# Nanobody substitutions against a Streptomyces MbtH family protein

The target is an MbtH family protein from Streptomyces triticirhizae.

Target sequence: MDSITAYARYDADWHIFVHEGDRSLGYCAGHPEEEFDPEDGTAALREGGWEVTGPWVEVPADAPDAEEGQWAAPVVRIAPETETVL

Starting nanobody, numbered sequentially along the chain: QVQLQESGGGLVQAGGSLTLSCAVSGLTFSSYEMGWFRQAPGKEREFVAAINRSGGSTYYTDSVKGRFTISRDNAKNTVFLQMNSLKPEDTAVYYCAAARFLWMGTDDPEVGVDYWGQGTQVTVSS

The two are predicted to dock like this:
Amino acid sequence: MDSITAYARYDADWHIFVHEGDRSLGYCAGHPEEEFDPEDGTAALREGGWEVTGPWVEVPADAPDAEEGQWAAPVVRIAPETETVL
Amino acid sequence: QVQLQESGGGLVQAGGSLTLSCAVSGLTFSSYEMGWFRQAPGKEREFVAAINRSGGSTYYTDSVKGRFTISRDNAKNTVFLQMNSLKPEDTAVYYCAAARFLWMGTDDPEVGVDYWGQGTQVTVSS
């Protein structure tokens, strides 16, 4: 099972992208601020149904995933309820 | 009390244009991302367009790119959707949406929406 990672990426403003491996699970329209605020990133993810499970960390410029964003955090999908009930 | 009130819908011939407006009250408008969604008969409501808080970034579903333009006037608490080159498949009820954080490219793009308008009908005849 691939882990799910949220990336914060600057492209005119800060966007949040959620990936499971190389699969995109969604993204959030960004904030117009110059600096990324991890608390805003965590709040945006929670609004989108994702729980941040670890710290936001800067992605090194030479990392394999540097093109995904400048900040990353591990996330899980918030499970609102059991979908299969008989 | 938050209200989102759409206007500008109507009947138009294919190839024509309409401008939708959404007047917003009861919230700090400049703190919200705004969007337009639409629902055709018998279909699920779908994302159409979004605009960030300042109006500096806009986003569109593929079927409307190049034809529709979203904009906002934060001094008037109003968001707009300019619809050009209208097609019969654009026929739907159009809804204004407000969210602190609008989500796109997901299975449920409505997940982050805090407030909805009542909708305005757009009908495009052949």

All structures here are predicted, and every verdict on binding is computed from them rather than measured.

## CDR3 on the target's strand and helix

Round 1 makes p.Ser57Leu, p.Phe101Met, p.Trp103Lys and p.Met104Val in the starting nanobody, the initial reference. The variant comes out behind in the prediction, with no reliable pose. In the reference, CDR3 residue Trp103 lies among the target's strand residues Val18, Gly26 to Cys28 and Trp50 and helix residues Ala44, Leu45 and Gly48, and hydrogen-bonds to the Ala44 backbone. A charged lysine probably suits this nonpolar pocket poorly.

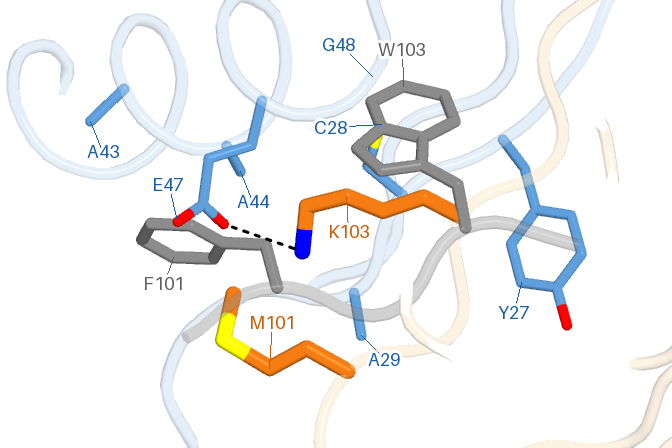
Substitutions p.Trp103Lys and p.Phe101Met near target Tyr27, Cys28 and Ala44, with old side chains gray, new ones orange and target residues blue. Dashes in these pictures mark polar contacts in a single prediction; a bond that most other predictions lack is treated as absent in the text.

Round 2 combines p.Arg53Lys, p.Leu102Phe, p.Trp103Phe and p.Met104Phe, and also falls behind in the prediction. No dependable pose emerges. The binder's Leu102 and Met104 normally form backbone hydrogen bonds with target Ala29 and Tyr27, flanking Trp103. Phenylalanine at 103 remains aromatic, but is smaller and lacks the indole NH, so it may anchor this stretch less well.

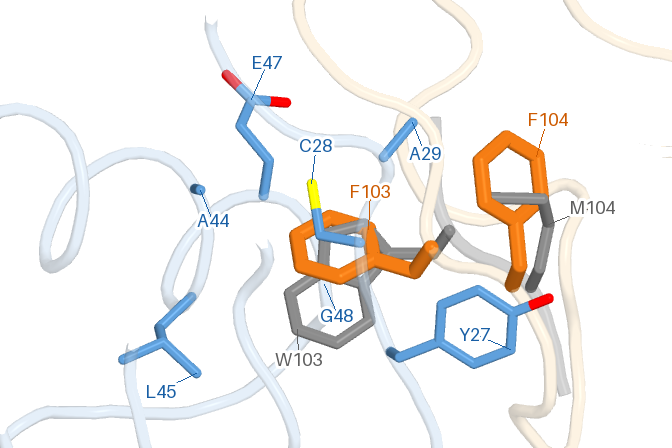
Substitutions p.Trp103Phe and p.Met104Phe, overlaid on the reference pose, near target Tyr27, Ala29 and Ala44.

Round 3 brings p.Glu33Arg, p.Gly105Leu and p.Thr106Ala. The prediction puts it behind, and its placement is uncertain. In the reference, CDR1 residue Glu33 rests on target Ala29, while positions 105 and 106 only graze target Leu25 to Tyr27. These modest contacts do not explain the loss.

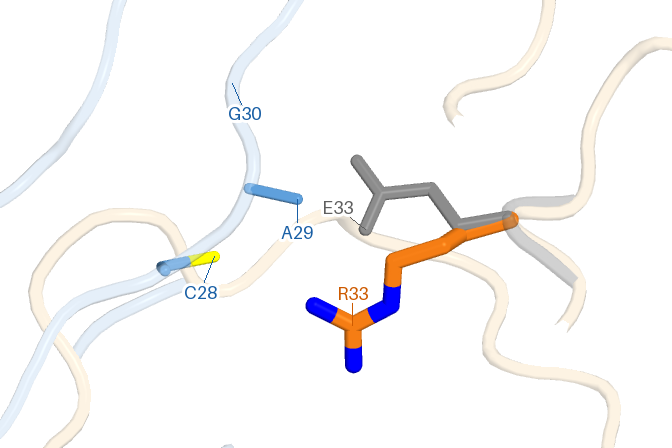
Substitution p.Glu33Arg, overlaid on the reference pose, beside target Cys28, Ala29 and Gly30.

With p.Glu33Pro, p.Phe101Val, p.Trp103Phe and p.Met104Tyr, round 4 comes out behind in the prediction and finds no settled pose. The binder's Phe101 ordinarily covers target Cys28, Ala43, Ala44 and Glu47. Shrinking both it and Trp103 plausibly leaves too little surface against the helix. The starting design remains the reference.

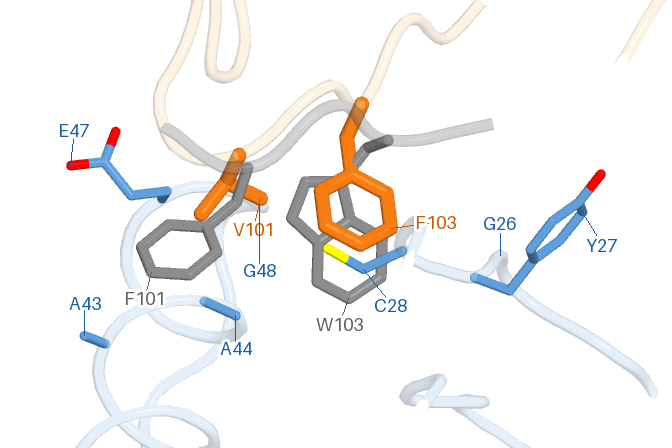
Substitutions p.Trp103Phe and p.Phe101Val, overlaid on the reference pose, near target Cys28, Ala43, Ala44 and Glu47.

## CDR2 and the target's acidic loop

Round 5 introduces p.Ser54Asn, p.Ser57Arg, p.Met104Leu and p.Gly105Asp. It comes out far ahead in the prediction and becomes the reference. Ser57 in CDR2 only brushed target Ala12 and Asp13. Arg57 forms salt bridges with target Asp11 and Asp13, hydrogen-bonds to the Asp11 backbone and lies against Asp13 and His15. A long, positive side chain complements this acidic loop and is a likely contributor, although the round does not isolate it.

The binder's Asn54 gains contact with target Pro32, and Asp105 with target Tyr27. Leu104 keeps methionine's backbone bond to Tyr27 and its packing on Tyr27 and Ala29. Among unchanged binder residues, Arg53 now pairs with the target's Glu33, while Tyr59 trades packing on target His15 for Tyr27 and bonds to the Gly30 backbone.

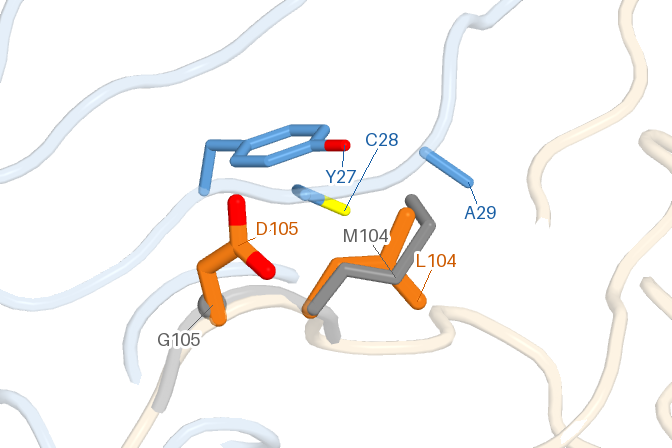
Substitutions p.Met104Leu and p.Gly105Asp beside target Tyr27, Cys28 and Ala29.

Round 6 tests p.Arg57Tyr, p.Tyr59His, p.Asp105Glu and p.Val111Pro, and lands far behind in the prediction, without a trustworthy pose. Tyrosine cannot reproduce the salt bridges of Arg57, and histidine may be too short to make Tyr59's hydrogen bonds to target His15 and Gly30. Proline could also distort CDR3 where Val111 meets target Gly48.

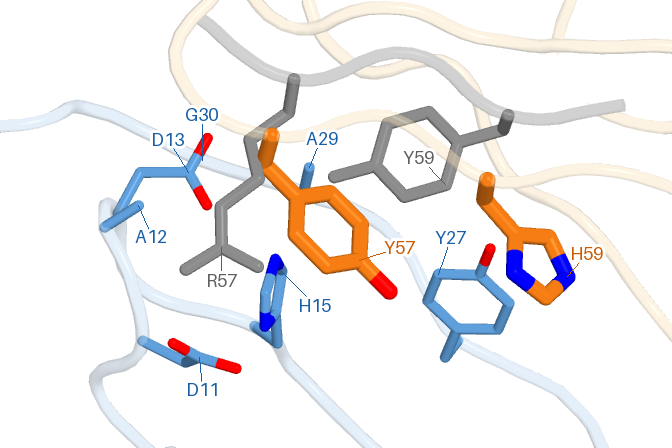
Substitutions p.Arg57Tyr and p.Tyr59His near target Asp11, Asp13, His15 and Gly30.

Round 7 carries p.Arg57Trp, p.Leu104Arg, p.Asp105Val and p.Val111Leu. This variant too is far behind in the prediction and cannot be placed with confidence. Tryptophan offers the acidic loop bulk without charge, while arginine puts a charge where Leu104 packed on target Tyr27 and Ala29. Either mismatch could contribute.

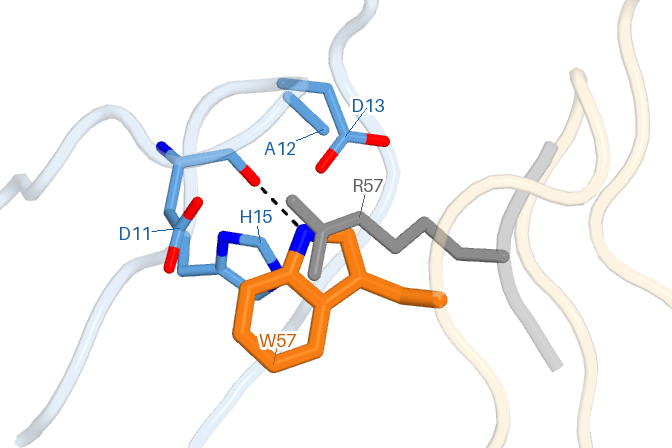
Substitution p.Arg57Trp beside target Asp11, Ala12, Asp13 and His15.

In round 8, p.Asn54His, p.Arg57Leu, p.Tyr59Phe and p.Asp114Lys leave the design behind in the prediction. Leu57 touches target Ala12 and Asp13 but makes no salt bridges. Phe59 keeps the packing on target Tyr27 and Ala29 but, lacking a hydroxyl, loses both hydrogen bonds. His54 still meets target Pro32, and Lys114 removes a like-charge approach to target Glu47 without gaining a partner.

The binder's Arg53 also shifts from target Glu33 to His31, and Leu102 loses its backbone bond. Nonpolar packing apparently does not make up for the missing polar contacts.

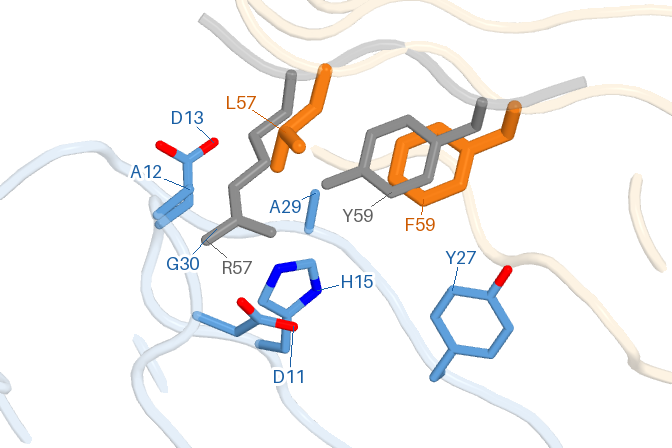
Substitutions p.Arg57Leu and p.Tyr59Phe near target Ala12, Asp13, His15 and Tyr27.

Round 9 applies p.Arg53Lys, p.Arg57Ser, p.Phe101Tyr and p.Asp105Asn, and comes out behind in the prediction. In CDR3, Tyr101 and Asn105 preserve their predecessors' contacts. In CDR2, Lys53 loses the salt bridge to target Glu33, and Ser57 merely skims target Asp13. The lost charge pairs are the likelier cause, and the round 5 design stays the reference.

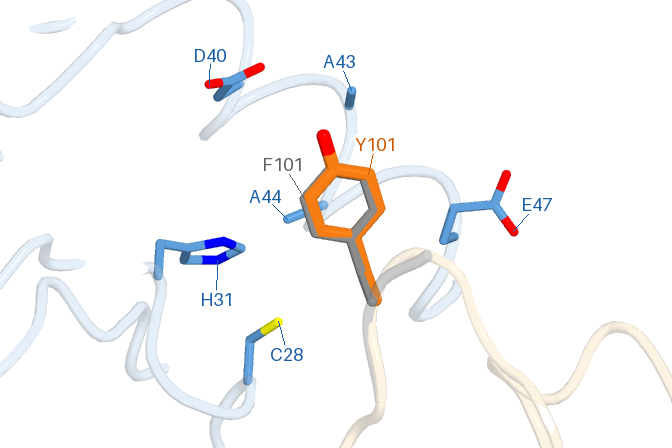
Substitution p.Phe101Tyr among target Cys28, His31, Asp40, Ala44 and Glu47.

## Around the target's Ala29 to Pro32 loop

Round 10 joins p.Arg53Thr, p.Phe101Leu, p.Leu102Phe and p.Leu104Phe. The prediction places it far behind and yields no secure pose. Threonine cannot keep Arg53's salt bridge, and leucine lacks the flat ring that Phe101 lays across target Cys28, His31 and the helix. The added rings at 102 and 104 alter the backbone-bonded stretch as well, so the cause cannot be singled out.

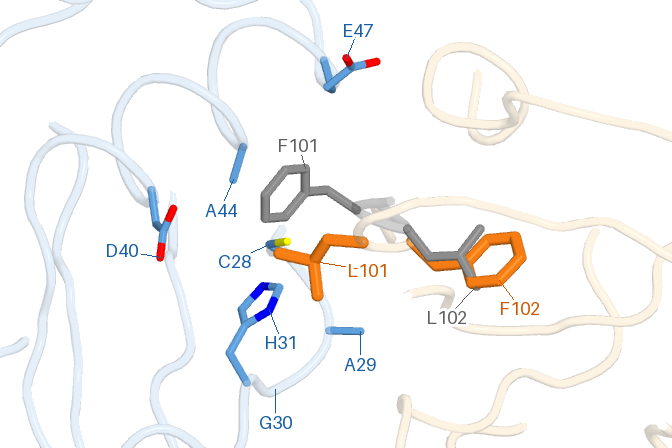
Substitutions p.Phe101Leu and p.Leu102Phe, overlaid on the reference pose, near target Cys28, Ala29, His31 and Ala44.

Round 11 makes p.Glu33Asp, p.Arg53Lys, p.Leu102Phe and p.Asp114Asn. It comes out ahead in the prediction, and all four are carried forward in the new reference. Asp114 in CDR3 sat close to the similarly charged target Glu47, whereas neutral Asn114 hydrogen-bonds to it. Relief of that repulsion is a plausible source of the gain. Phe102 keeps the backbone bond to target Ala29, so this side chain is tolerated despite its presence in rounds 2 and 10.

Some contacts are given up. The binder's Asp33 loses the hydrogen bond that its Glu33 had been making to target His31, Lys53 exchanges a salt bridge for glancing contact with target His31 and Pro32, and Arg57 no longer packs on target His15.

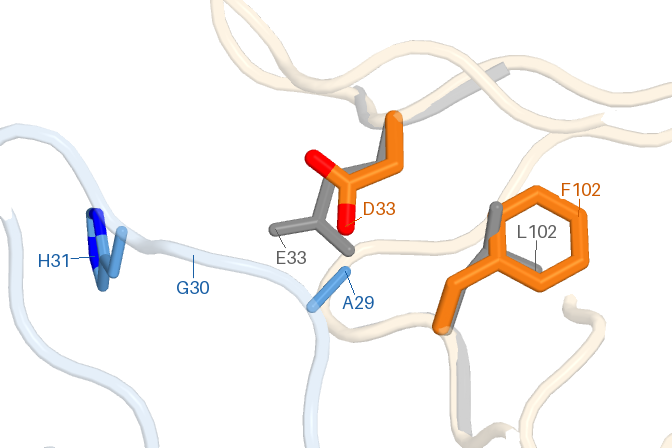
Substitutions p.Leu102Phe and p.Glu33Asp beside target Ala29, Gly30 and His31.

With p.Asn52Asp, p.Arg57Ser and p.Asp105Asn, round 12 drops far behind in the prediction and has no convincing pose. Asn52 in CDR2 was hydrogen-bonded to the target's Gly30 backbone, and aspartate lacks its amide donor. Together with the loss of Arg57, this makes CDR2 more negative opposite an acidic surface. Asn105 kept its contact with target Tyr27 in round 9 and seems less suspect.

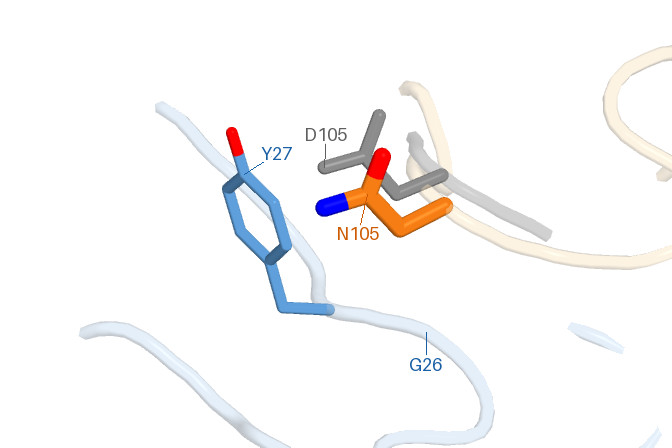
Substitution p.Asp105Asn beside target Gly26 and Tyr27.

Round 13 tries p.Lys53Arg, p.Asn54Asp, p.Phe102Trp and p.Gly112Tyr. Here again the design is far behind in the prediction, its pose unresolved. Arg53 was accommodated earlier, but Asp54 adds negative charge where asparagine met target Pro32. Tryptophan may crowd the backbone bond at 102, and tyrosine may not fit where Gly112 skirts target Glu47.

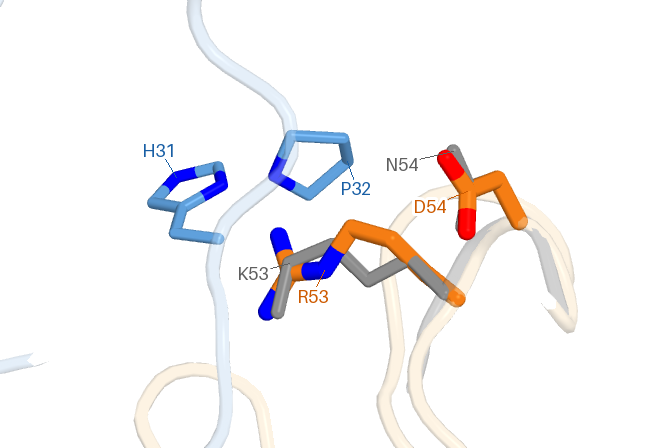
Substitutions p.Lys53Arg and p.Asn54Asp, overlaid on the reference pose, near target His31 and Pro32.

## The helix face and the rim of CDR3

Round 14 combines p.Asn52Asp, p.Phe101Lys, p.Phe102Ile and p.Asp105Tyr, which come out far behind in the prediction. The pose is unreliable. Although target Glu47 is nearby, Phe101 also covers nonpolar Cys28, Ala43 and Ala44, a patch that probably suits a ring better than lysine. Asn52's bond to target Gly30 is again at risk.

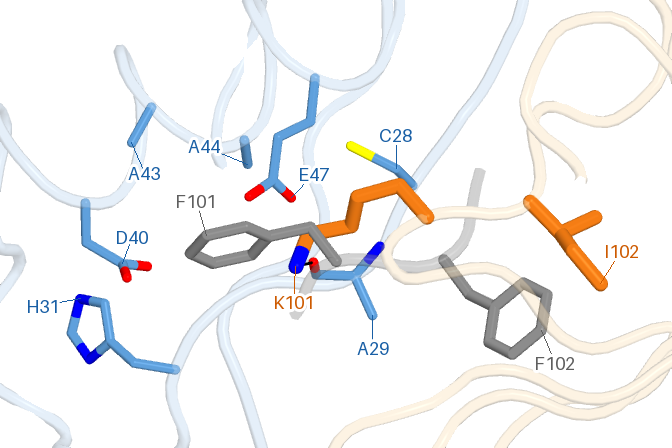
Substitutions p.Phe101Lys and p.Phe102Ile near target Cys28, Ala29, Ala44 and Glu47.

Round 15 introduces p.Met34Phe, p.Arg57Ser, p.Trp103Leu and p.Val111Leu. It finishes far behind in the prediction, with no well-defined pose. The binder's Met34 had no steady target contact, but Arg57 and Trp103 each had many. Leucine is unlikely to fill the tryptophan pocket, which in this reference includes target Ile16, and its side chain cannot bond to the Ala44 backbone.

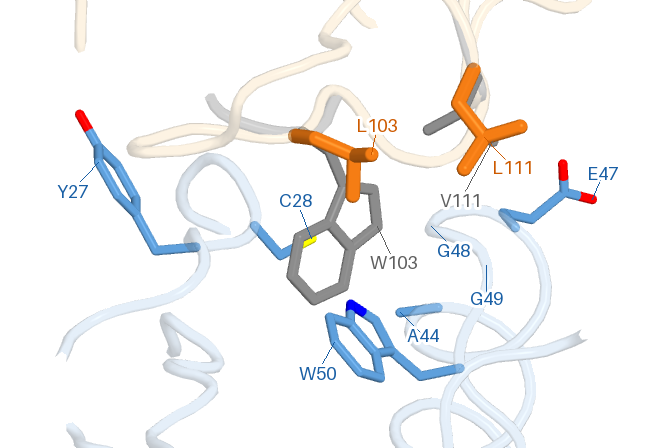
Substitutions p.Trp103Leu and p.Val111Leu, overlaid on the reference pose, near target Tyr27, Ala44, Gly48 and Trp50.

Round 16 makes p.Phe101Tyr, p.Asp105Glu and p.Asp107Leu. The variant comes out ahead in the prediction and replaces the reference. Tyr101 keeps phenylalanine's packing and adds a hydrogen bond to target Asp40. That bond may help, though it was absent in round 9, where tyrosine accompanied the loss of Arg57. Glu105 still packs on target Tyr27, and Arg57 regains contact with target His15. Leu107 gives up aspartate's salt bridge to target Arg77 and makes no steady contact, so that pair appears dispensable.

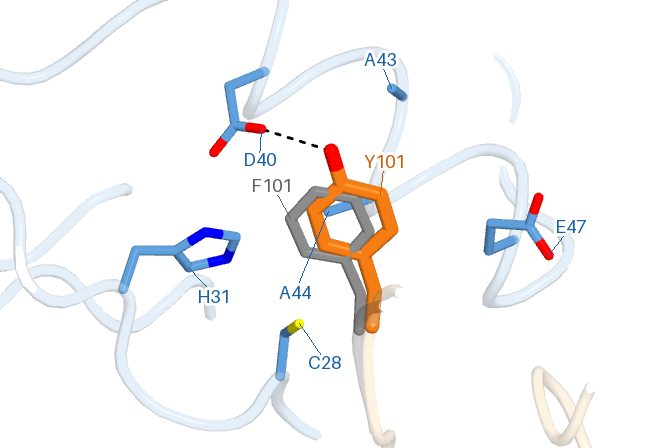
Substitution p.Phe101Tyr beside target His31, Asp40, Ala43, Ala44 and Glu47.

## The interface as a whole

The round 16 design is the best overall. It comes out far ahead of the start in the prediction, with a confidently modelled interface, and accumulates the substitutions of rounds 5, 11 and 16.

Final sequence: QVQLQESGGGLVQAGGSLTLSCAVSGLTFSSYDMGWFRQAPGKEREFVAAINKNGGRTYYTDSVKGRFTISRDNAKNTVFLQMNSLKPEDTAVYYCAAARYFWLETLDPEVGVNYWGQGTQVTVSS

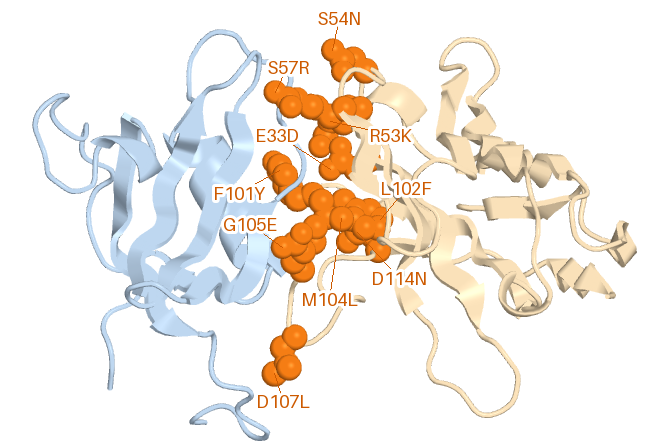
The final complex, with the target pale blue, the binder pale orange and side chains that differ from the start as orange spheres.

Because substitutions always came in groups, the preference at each position is an inference. In CDR3, the predictions favor tryptophan at 103, in the pocket between the target's strands and helix, and an aromatic ring at 101, where tyrosine can reach target Asp40. Phe102 and Leu104 flank the tryptophan and maintain backbone bonds to target Ala29 and Tyr27. Aspartate or glutamate at 105 can rest on target Tyr27, while compact Val111 and Gly112 meet target Gly48 and the Glu47 backbone.

In CDR2, the predictions favor arginine at 57 against target Asp11 and Asp13, tyrosine at 59 with its bonds to target His15 and Gly30, and neutral asparagines at 52 and 54. A neutral amide also appears to suit CDR3 position 114, near target Glu47, although its hydrogen bond does not persist in the final model.

The changes to avoid, on this computed evidence, are replacing Trp103 or Arg57, removing the ring at 101, placing bulky aromatic or charged side chains at 104, and adding negative charge to CDR2. Every variant that does one of these comes out behind in the prediction.